A phenylalanine on a strand, close to the target's C-terminal helix, marked the site that this nanobody covered. The target was the cyanophage baseplate Pam3 plug gp18 domain-containing protein, or possibly one domain of it. Every structure and binding outcome here came from computation, not measurement.

The target sequence was: MNVFNVVDYADQQFGTIINGRRVTIRLRYNGTNDRWSFDLSIDDLPVLTGRRIVTGVDLLKPFNFGLGAIFAVAVTPGAVPDRAALPAGTVLLFQASDEEVEAAAA

The starting nanobody was: EVQLVESGGGLVQPGGSLRLSCAASGFTISKKTMSWVRQAPGKGLEWIGRIDRKGSTKYNPSLKSLVTISRDNSKNTLYLQMNSLRAEDTATYYCATLMRDEETGGMMLYWGQGTTVTVSS

Folding the sequences together gives this model.
């Protein structure tokens, strides 16, 4: 898995390598609904914009980019991905490989 | 009830070795991908590596020469062997697994309370 360490800024961008491709994620906080969203680029080409971050589901569905899945999960039961939770790590944002997702479902 | 309990942390001198354990209950570790992660004081989480259902391991490239992940399926226990420890390896170490929560159908990351390793002279 690749853990995304979120800093305490409302608009941030970071990159990583997944399956040999450069993946760029931009996180933006929306103060009106108290939620984060992300944009995704693969090899500098935008493929998703404004995807809302919610817990427990593959944030890349229904698309198949070959990156496995991206999840947000509550570390503390009941935590929601609000402004403070992602930088504090009480909700974790991470990429899971296809193997990890298949094992989790089994 | 799913539980993960890490143990084996403590104070160790630079250059030393330590083996951490992760005892699992409520599920069978050989049926899941099991990961080790760590968090140094004031830092973000760092993935160490994983062992999959077939027993194949993969490691963080920056740590690959220092760590070995193994498991004992008869004891339902995951292990992390760490060698040539340095001050920057001071952290709380967690084992973790991703599972589907039966009640919600959503994915959950399960992990223990961690075990603390301090590398100091």

That phenylalanine, target Phe71, lay against Leu98 and Met107 of the binder's CDR3. CDR1 and CDR2 met the helix, which ran from glutamates into alanines, while framework residues covered the target's N-terminus and neighboring strands. Numbering ran sequentially along each chain, with no antibody scheme. Each candidate was made by mutating the parent, the best binder so far.

The first candidate carried Arg53→Phe/Leu109→Tyr. Arg53, in CDR2, had rested on target Ala103, and Leu109, in CDR3, on target Val73. The pair was expected to reduce affinity greatly and was dropped. No reliable binding pose emerged, so contacts could not explain the loss, though either ring might have been too bulky.

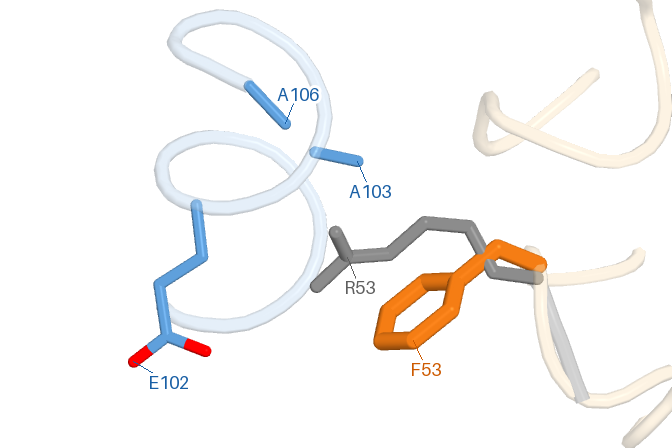
Arg53→Phe overlaid on the parent's pose, with the old side chain gray, the new one orange, and target Glu102, Ala103 and Ala106 blue. Dashes in these pictures mark polar contacts in a single prediction; the discussion ignores those that don't recur across predictions.

Next came Asp52→Lys/Met99→Val. Asp52, in CDR2, had sat near the like charge of target Glu99, while Met99, in CDR3, grazed target Ala104. This was computed to be strongly unfavorable, and the parent stood. Reversing the charge looked sensible on paper, but the binder could no longer be placed with confidence, leaving the cause unclear.

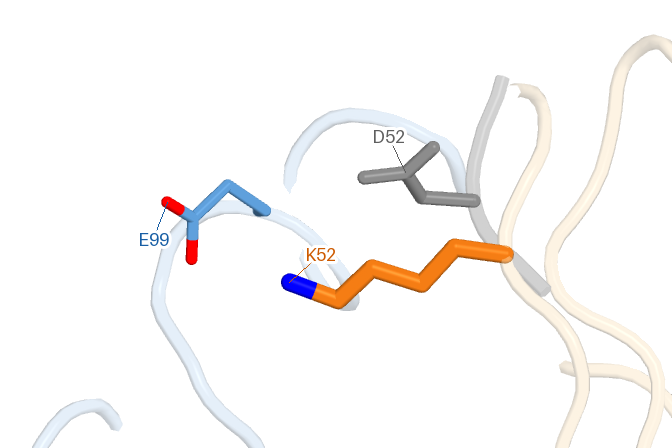
Asp52→Lys beside target Glu99.

Met107→Asn/Leu109→Val changed CDR3 alone. Met107 had covered target Phe71 and Ala104 and shared a backbone hydrogen bond with target Gly56; Leu109 had touched target Val73. Predicted affinity fell sharply, and neither mutation was kept. The pose became uncertain, perhaps because smaller side chains, one of them polar, covered this nonpolar surface poorly.

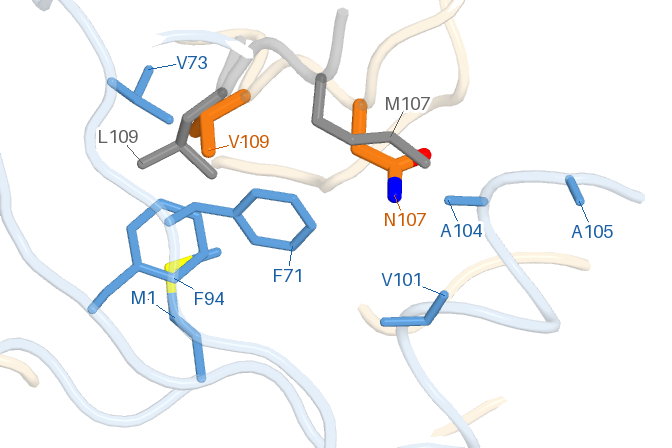
Met107→Asn/Leu109→Val near target Phe71, Val73 and Ala104.

In Arg50→Phe/Leu109→Phe, rings replaced a CDR2 arginine with no lasting target contact and the leucine on target Val73. The candidate was computed to be highly unfavorable and was discarded. Without a trustworthy pose, the loss could not be traced to either ring.

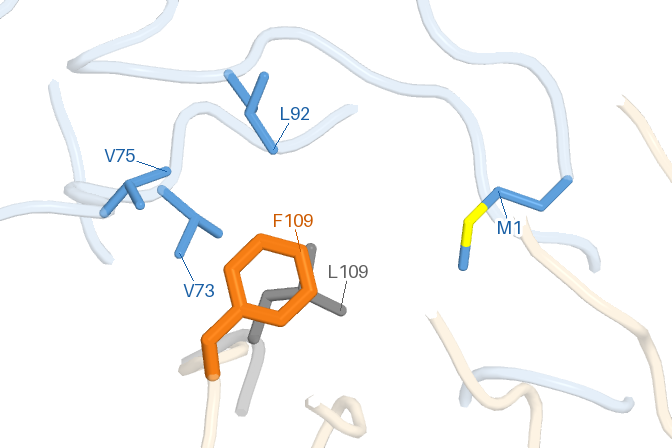
Leu109→Phe near target Val73, Val75 and Leu92.

Thr33→Leu/Arg100→Ile followed. Thr33, in CDR1, had leaned on target Glu100, and Arg100, in CDR3, had hydrogen-bonded to the backbone of target Ala104 and Ala105. The change was expected to reduce affinity, so the parent remained. Leu33 added target Glu99, but Ile100 merely touched target Ala105, with the hydrogen bonds gone. Binder Lys32 and Arg53 also lost contacts with target Ala103, and binder Leu98 with target Phe71, suggesting a loosened grip around the helix.

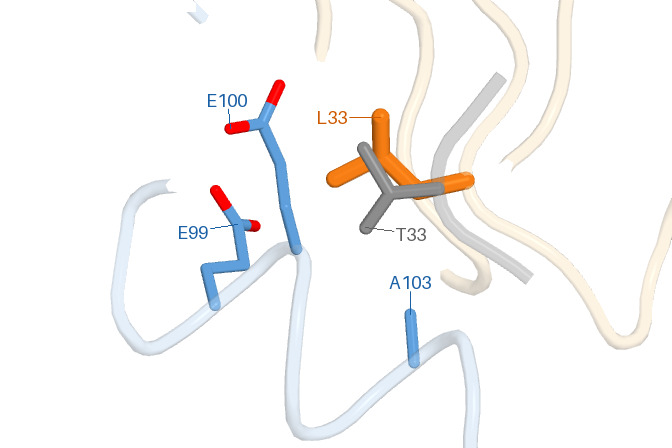
Thr33→Leu beside target Glu99, Glu100 and Ala103.

Ser35→Lys/Leu98→Tyr replaced a CDR1 serine that brushed target Met1 and Glu100, and the leucine nestled among target Phe71, Phe94 and Ala104. A large predicted loss of affinity ruled it out. No dependable complex was obtained; tyrosine might have crowded the leucine's niche, though the lysine could also have contributed.

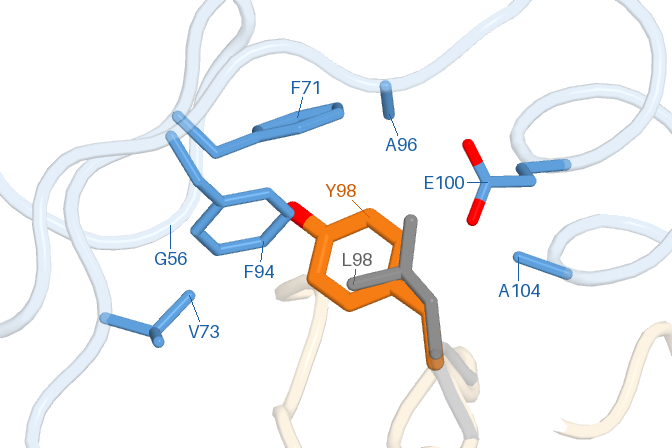
Leu98→Tyr overlaid on the parent's pose among target Phe71, Phe94 and Ala104.

Met99→Val/Leu109→Phe recombined earlier mutations, at the residues grazing target Ala104 and resting on target Val73. It was computed to be unfavorable and was set aside. Phe109 additionally reached target Leu92 and Phe94, and binder Arg50 gained a salt bridge to target Glu100. However, framework Leu45 lost its backbone hydrogen bond to target Asn5, and binder Leu98 left target Phe71. The ring may have won its contacts by shifting the binder away from better ones.

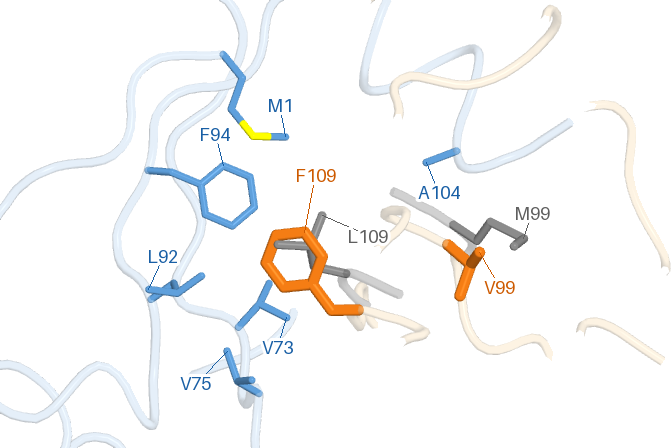
Met99→Val/Leu109→Phe with target Val73, Leu92, Phe94 and Ala104.

Arg50→His/Met99→Ile altered the unengaged arginine and the methionine skimming target Ala104. Affinity was expected to stay about the same, and the parent was retained. His50 only brushed target Met1 and Glu100, and Ile99 stayed at the margin, so apparently little was gained or lost.

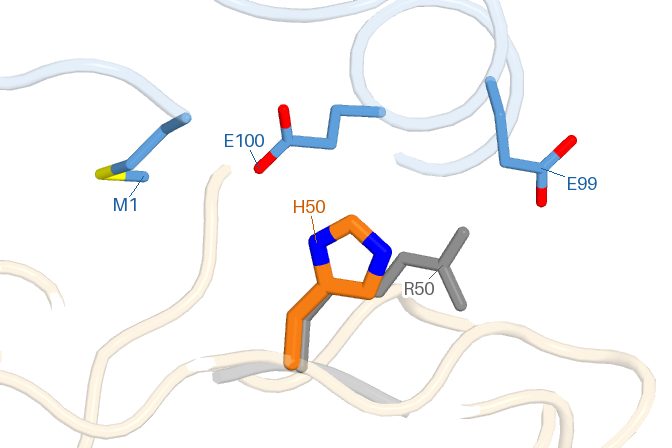
Arg50→His near target Met1, Glu99 and Glu100.

Glu102→His/Met107→Tyr changed a CDR3 glutamate with no regular partner and the methionine over target Phe71 and Ala104. This candidate was expected to enhance affinity and became the parent. Tyr107 preserved those contacts and the backbone bond to target Gly56, and also reached target Val101, while His102 remained unengaged. Fuller coverage by the ring was the likelier explanation, although removing a negative charge near an acidic helix might have helped too.

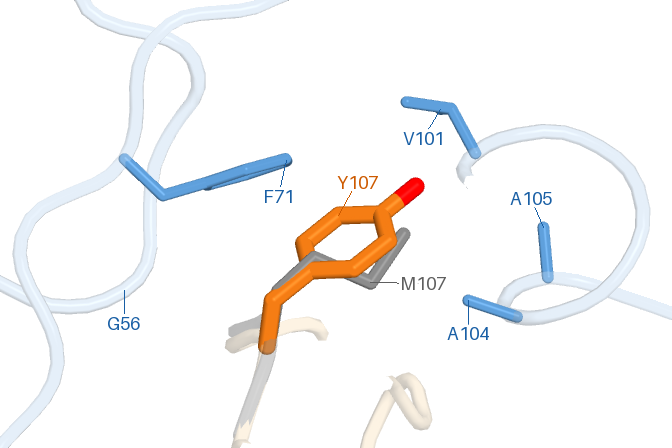
Met107→Tyr among target Gly56, Phe71, Val101 and Ala104.

On that parent came Lys31→Arg/Arg100→Leu. Lys31, in CDR1, had just reached target Ala103; Arg100 had lain against target Ala105 and bonded, backbone to backbone, with target Ala104. The pair was computed to be roughly neutral and was not adopted. The new residues reproduced those contacts, suggesting that binder position 100 did not need its charge.

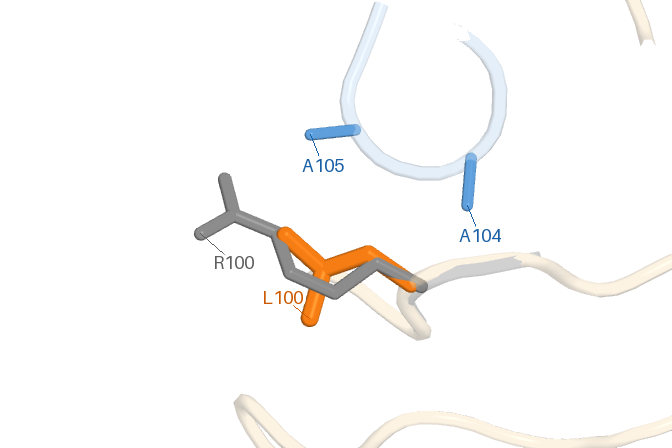
Arg100→Leu beside target Ala104 and Ala105.

Tyr107→Met/Met108→Arg took the ring off target Phe71, Val101 and Ala104 and changed its CDR3 neighbor, which had no persistent contact. It was expected to reduce affinity, so the tyrosine stayed. Met107 touched target Ala105, which binder Arg100 released, but missed target Val101. Arg108 only skimmed target Val73 and Pro77. This supported a role for the ring without isolating it.

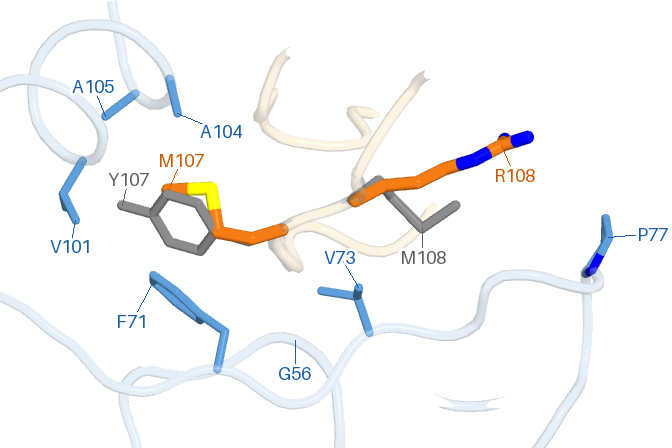
Tyr107→Met/Met108→Arg with target Phe71, Val73, Pro77 and Val101.

Then came Arg53→His/Arg100→Val. In this parent, Arg53 formed a salt bridge with target Glu102 and rested on target Ala103, while Arg100 held target Ala104 and Ala105. The result was computed to be strongly unfavorable, and the parent was unchanged. Val100 kept the backbone bond and touched both alanines, but His53 managed only a glancing contact with target Glu99. Losing the reach and charge of Arg53 seemed the more probable cause.

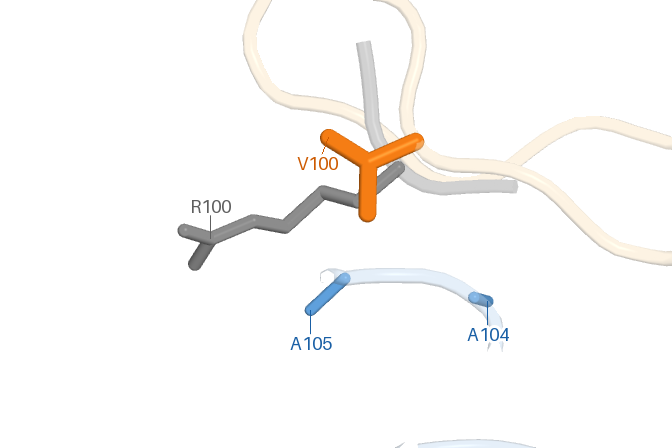
Arg100→Val beside target Ala104 and Ala105.

Arg53→Lys/Leu98→Asp changed that same salt-bridging arginine, along with the leucine against target Phe71, Phe94 and Ala104. Expected affinity dropped steeply, and the candidate was rejected. There was no convincing pose to inspect. Since lysine retained the positive charge, suspicion fell mainly on aspartate, as burying a carboxylate among nonpolar groups is costly.

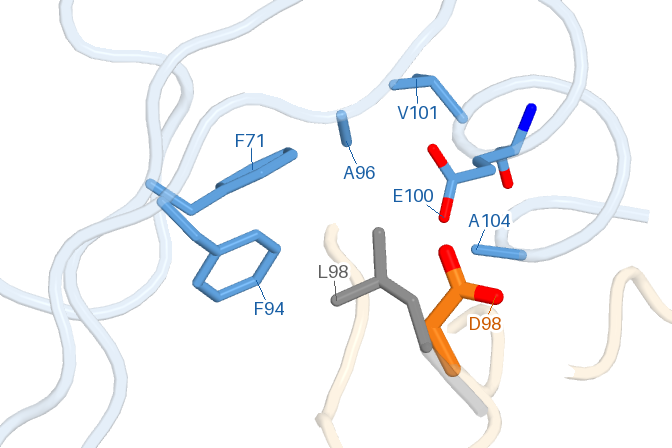
Leu98→Asp overlaid on the parent's pose among target Phe71, Phe94 and Ala104.

Thr33→Val/Met108→Glu replaced the threonine on target Glu100 and the unengaged CDR3 methionine. Predicted affinity hardly moved, and the parent stayed. Val33 added target Glu99, Glu108 grazed target Val73, and binder Lys32 lost its hydrogen bond to target Ala106. Valine resembles threonine in shape, and the small gains and losses may have cancelled.

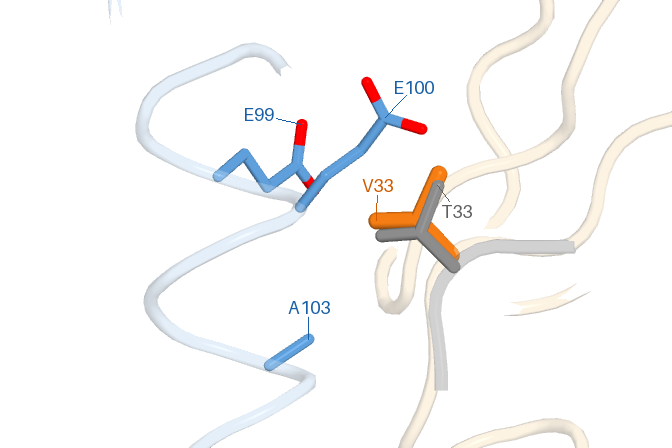
Thr33→Val near target Glu99, Glu100 and Ala103.

Arg100→Leu/Gly106→Leu involved the arginine at target Ala104 and Ala105 and a CDR3 glycine that scarcely met target Gly56. It was computed to be favorable, and both mutations entered the parent. Leu100 kept the arginine's contacts, Leu106 settled against target Gly56, and binder His102 gained a hydrogen bond to the backbone of target Ala105. Because Arg100→Leu had earlier been part of a neutral pair, Leu106 seemed the likelier contributor, perhaps by adding surface and restraining the loop.

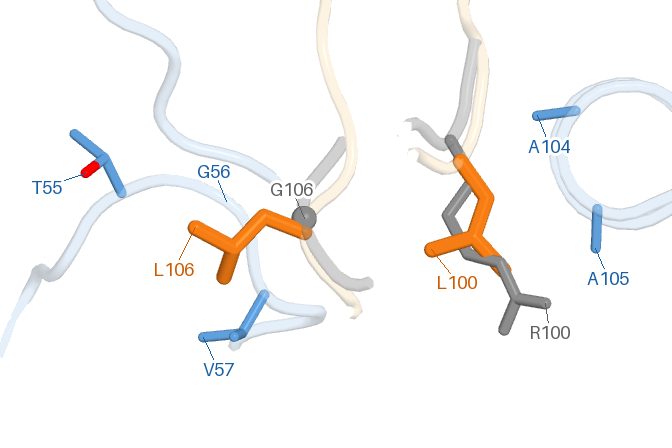
Arg100→Leu/Gly106→Leu with target Gly56, Ala104 and Ala105.

Asp52→Asn/Tyr107→Met removed the negative charge lying against target Glu99 and the ring over target Phe71, Val101 and Ala104. Together they were expected to reduce affinity, and the parent held. Asn52 hydrogen-bonded to target Glu99, but Met107 again fell short of target Val101, and binder His102 lost its new bond. The losses in CDR3 apparently outweighed any relief of repulsion.

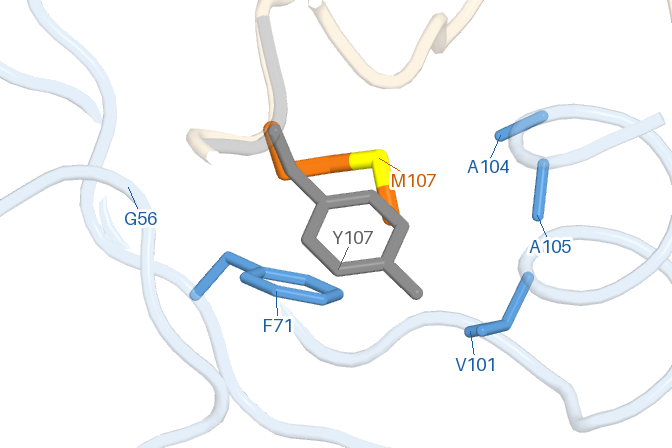
Tyr107→Met among target Gly56, Phe71, Val101 and Ala104.

Lys31→Arg/Leu98→His revisited the lysine brushing target Ala103 and the leucine by target Phe71 and Phe94. Computed to be very unfavorable, it went no further. Arg31 remained peripheral, while His98 exchanged target Phe71 for target Glu100. Binder Tyr107 lost target Val101, and binder His102 its bond to target Ala105. A polar ring probably disturbed the nonpolar cluster, consistent with the other replacements of Leu98.

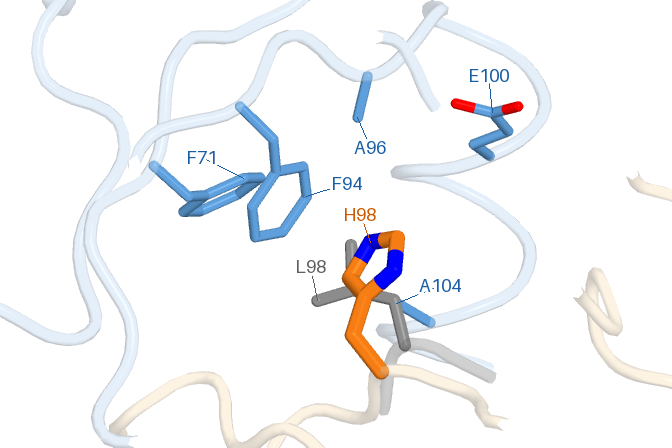
Leu98→His among target Phe71, Phe94, Glu100 and Ala104.

Ser35→Asn/Asp52→Asn changed the serine lightly touching target Met1 and Glu100 and the aspartate beside target Glu99. The pair was expected to enhance affinity and was carried forward. Asn35 lay against target Met1 and hydrogen-bonded to target Glu100, while Asn52 stayed on target Glu99 without the like charge. Neutral amides plausibly suited this acidic patch, though their separate shares were unknown.

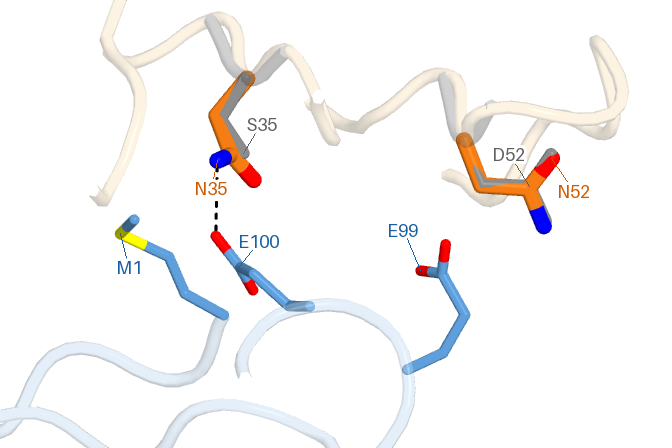
Ser35→Asn/Asp52→Asn with target Met1, Glu99 and Glu100.

Asn35→Lys/Leu106→Ser replaced the amide bonded to target Glu100 and the leucine on target Gly56. This was computed to be unfavorable, leaving the parent in place. Lys35 formed a salt bridge with target Glu100 and Ser106 still touched target Gly56, but binder Leu45 lost its backbone bond to target Asn5. Lysine's length may have displaced the framework, or serine may have supported the loop less well.

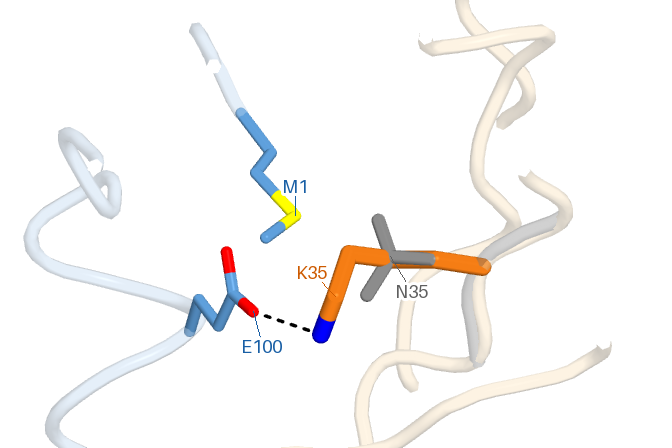
Asn35→Lys beside target Met1 and Glu100.

The best design overall therefore carried Ser35→Asn/Asp52→Asn/Arg100→Leu/Glu102→His/Gly106→Leu/Met107→Tyr. Its interface was confidently modelled, and the combined mutations were expected to enhance affinity greatly over the start.

Its sequence was: EVQLVESGGGLVQPGGSLRLSCAASGFTISKKTMNWVRQAPGKGLEWIGRINRKGSTKYNPSLKSLVTISRDNSKNTLYLQMNSLRAEDTATYYCATLMLDHETGLYMLYWGQGTTVTVSS

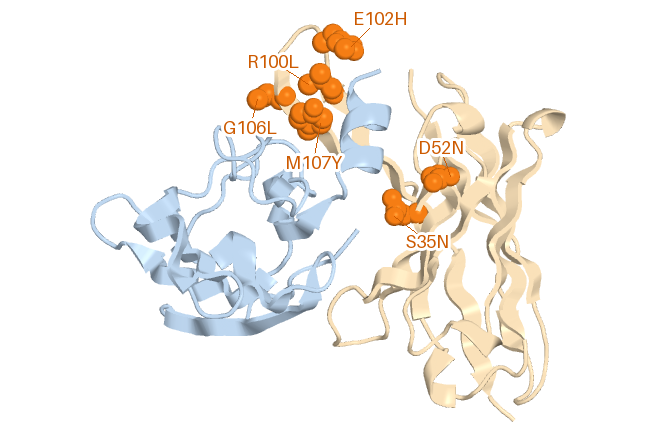
The whole final complex, with the target pale blue, the binder pale orange and the mutated side chains as orange spheres.

What the predictions favored, above all, was well-fitted nonpolar cover around target Phe71: binder Leu98 against target Phe71, Phe94 and Ala104, an aromatic Tyr107 extending to target Val101, and Leu109 on target Val73, with Leu106 alongside target Gly56. Hydrogen bonds to the target's backbone framed this core, from binder Lys32 and the main chain of binder positions 45, 100 and 107. Along the acidic helix, the preferred binder had neutral amides at 35 and 52, a small side chain at 33 and arginine at 53.

With the caution that mutations always came in pairs, the predictions argued against polar or charged replacements for binder Leu98, resizing Leu109, replacing Arg53, shrinking Tyr107 and placing lysine at 35 or 52. Even an added salt bridge was no predicted gain when an existing backbone hydrogen bond disappeared with it.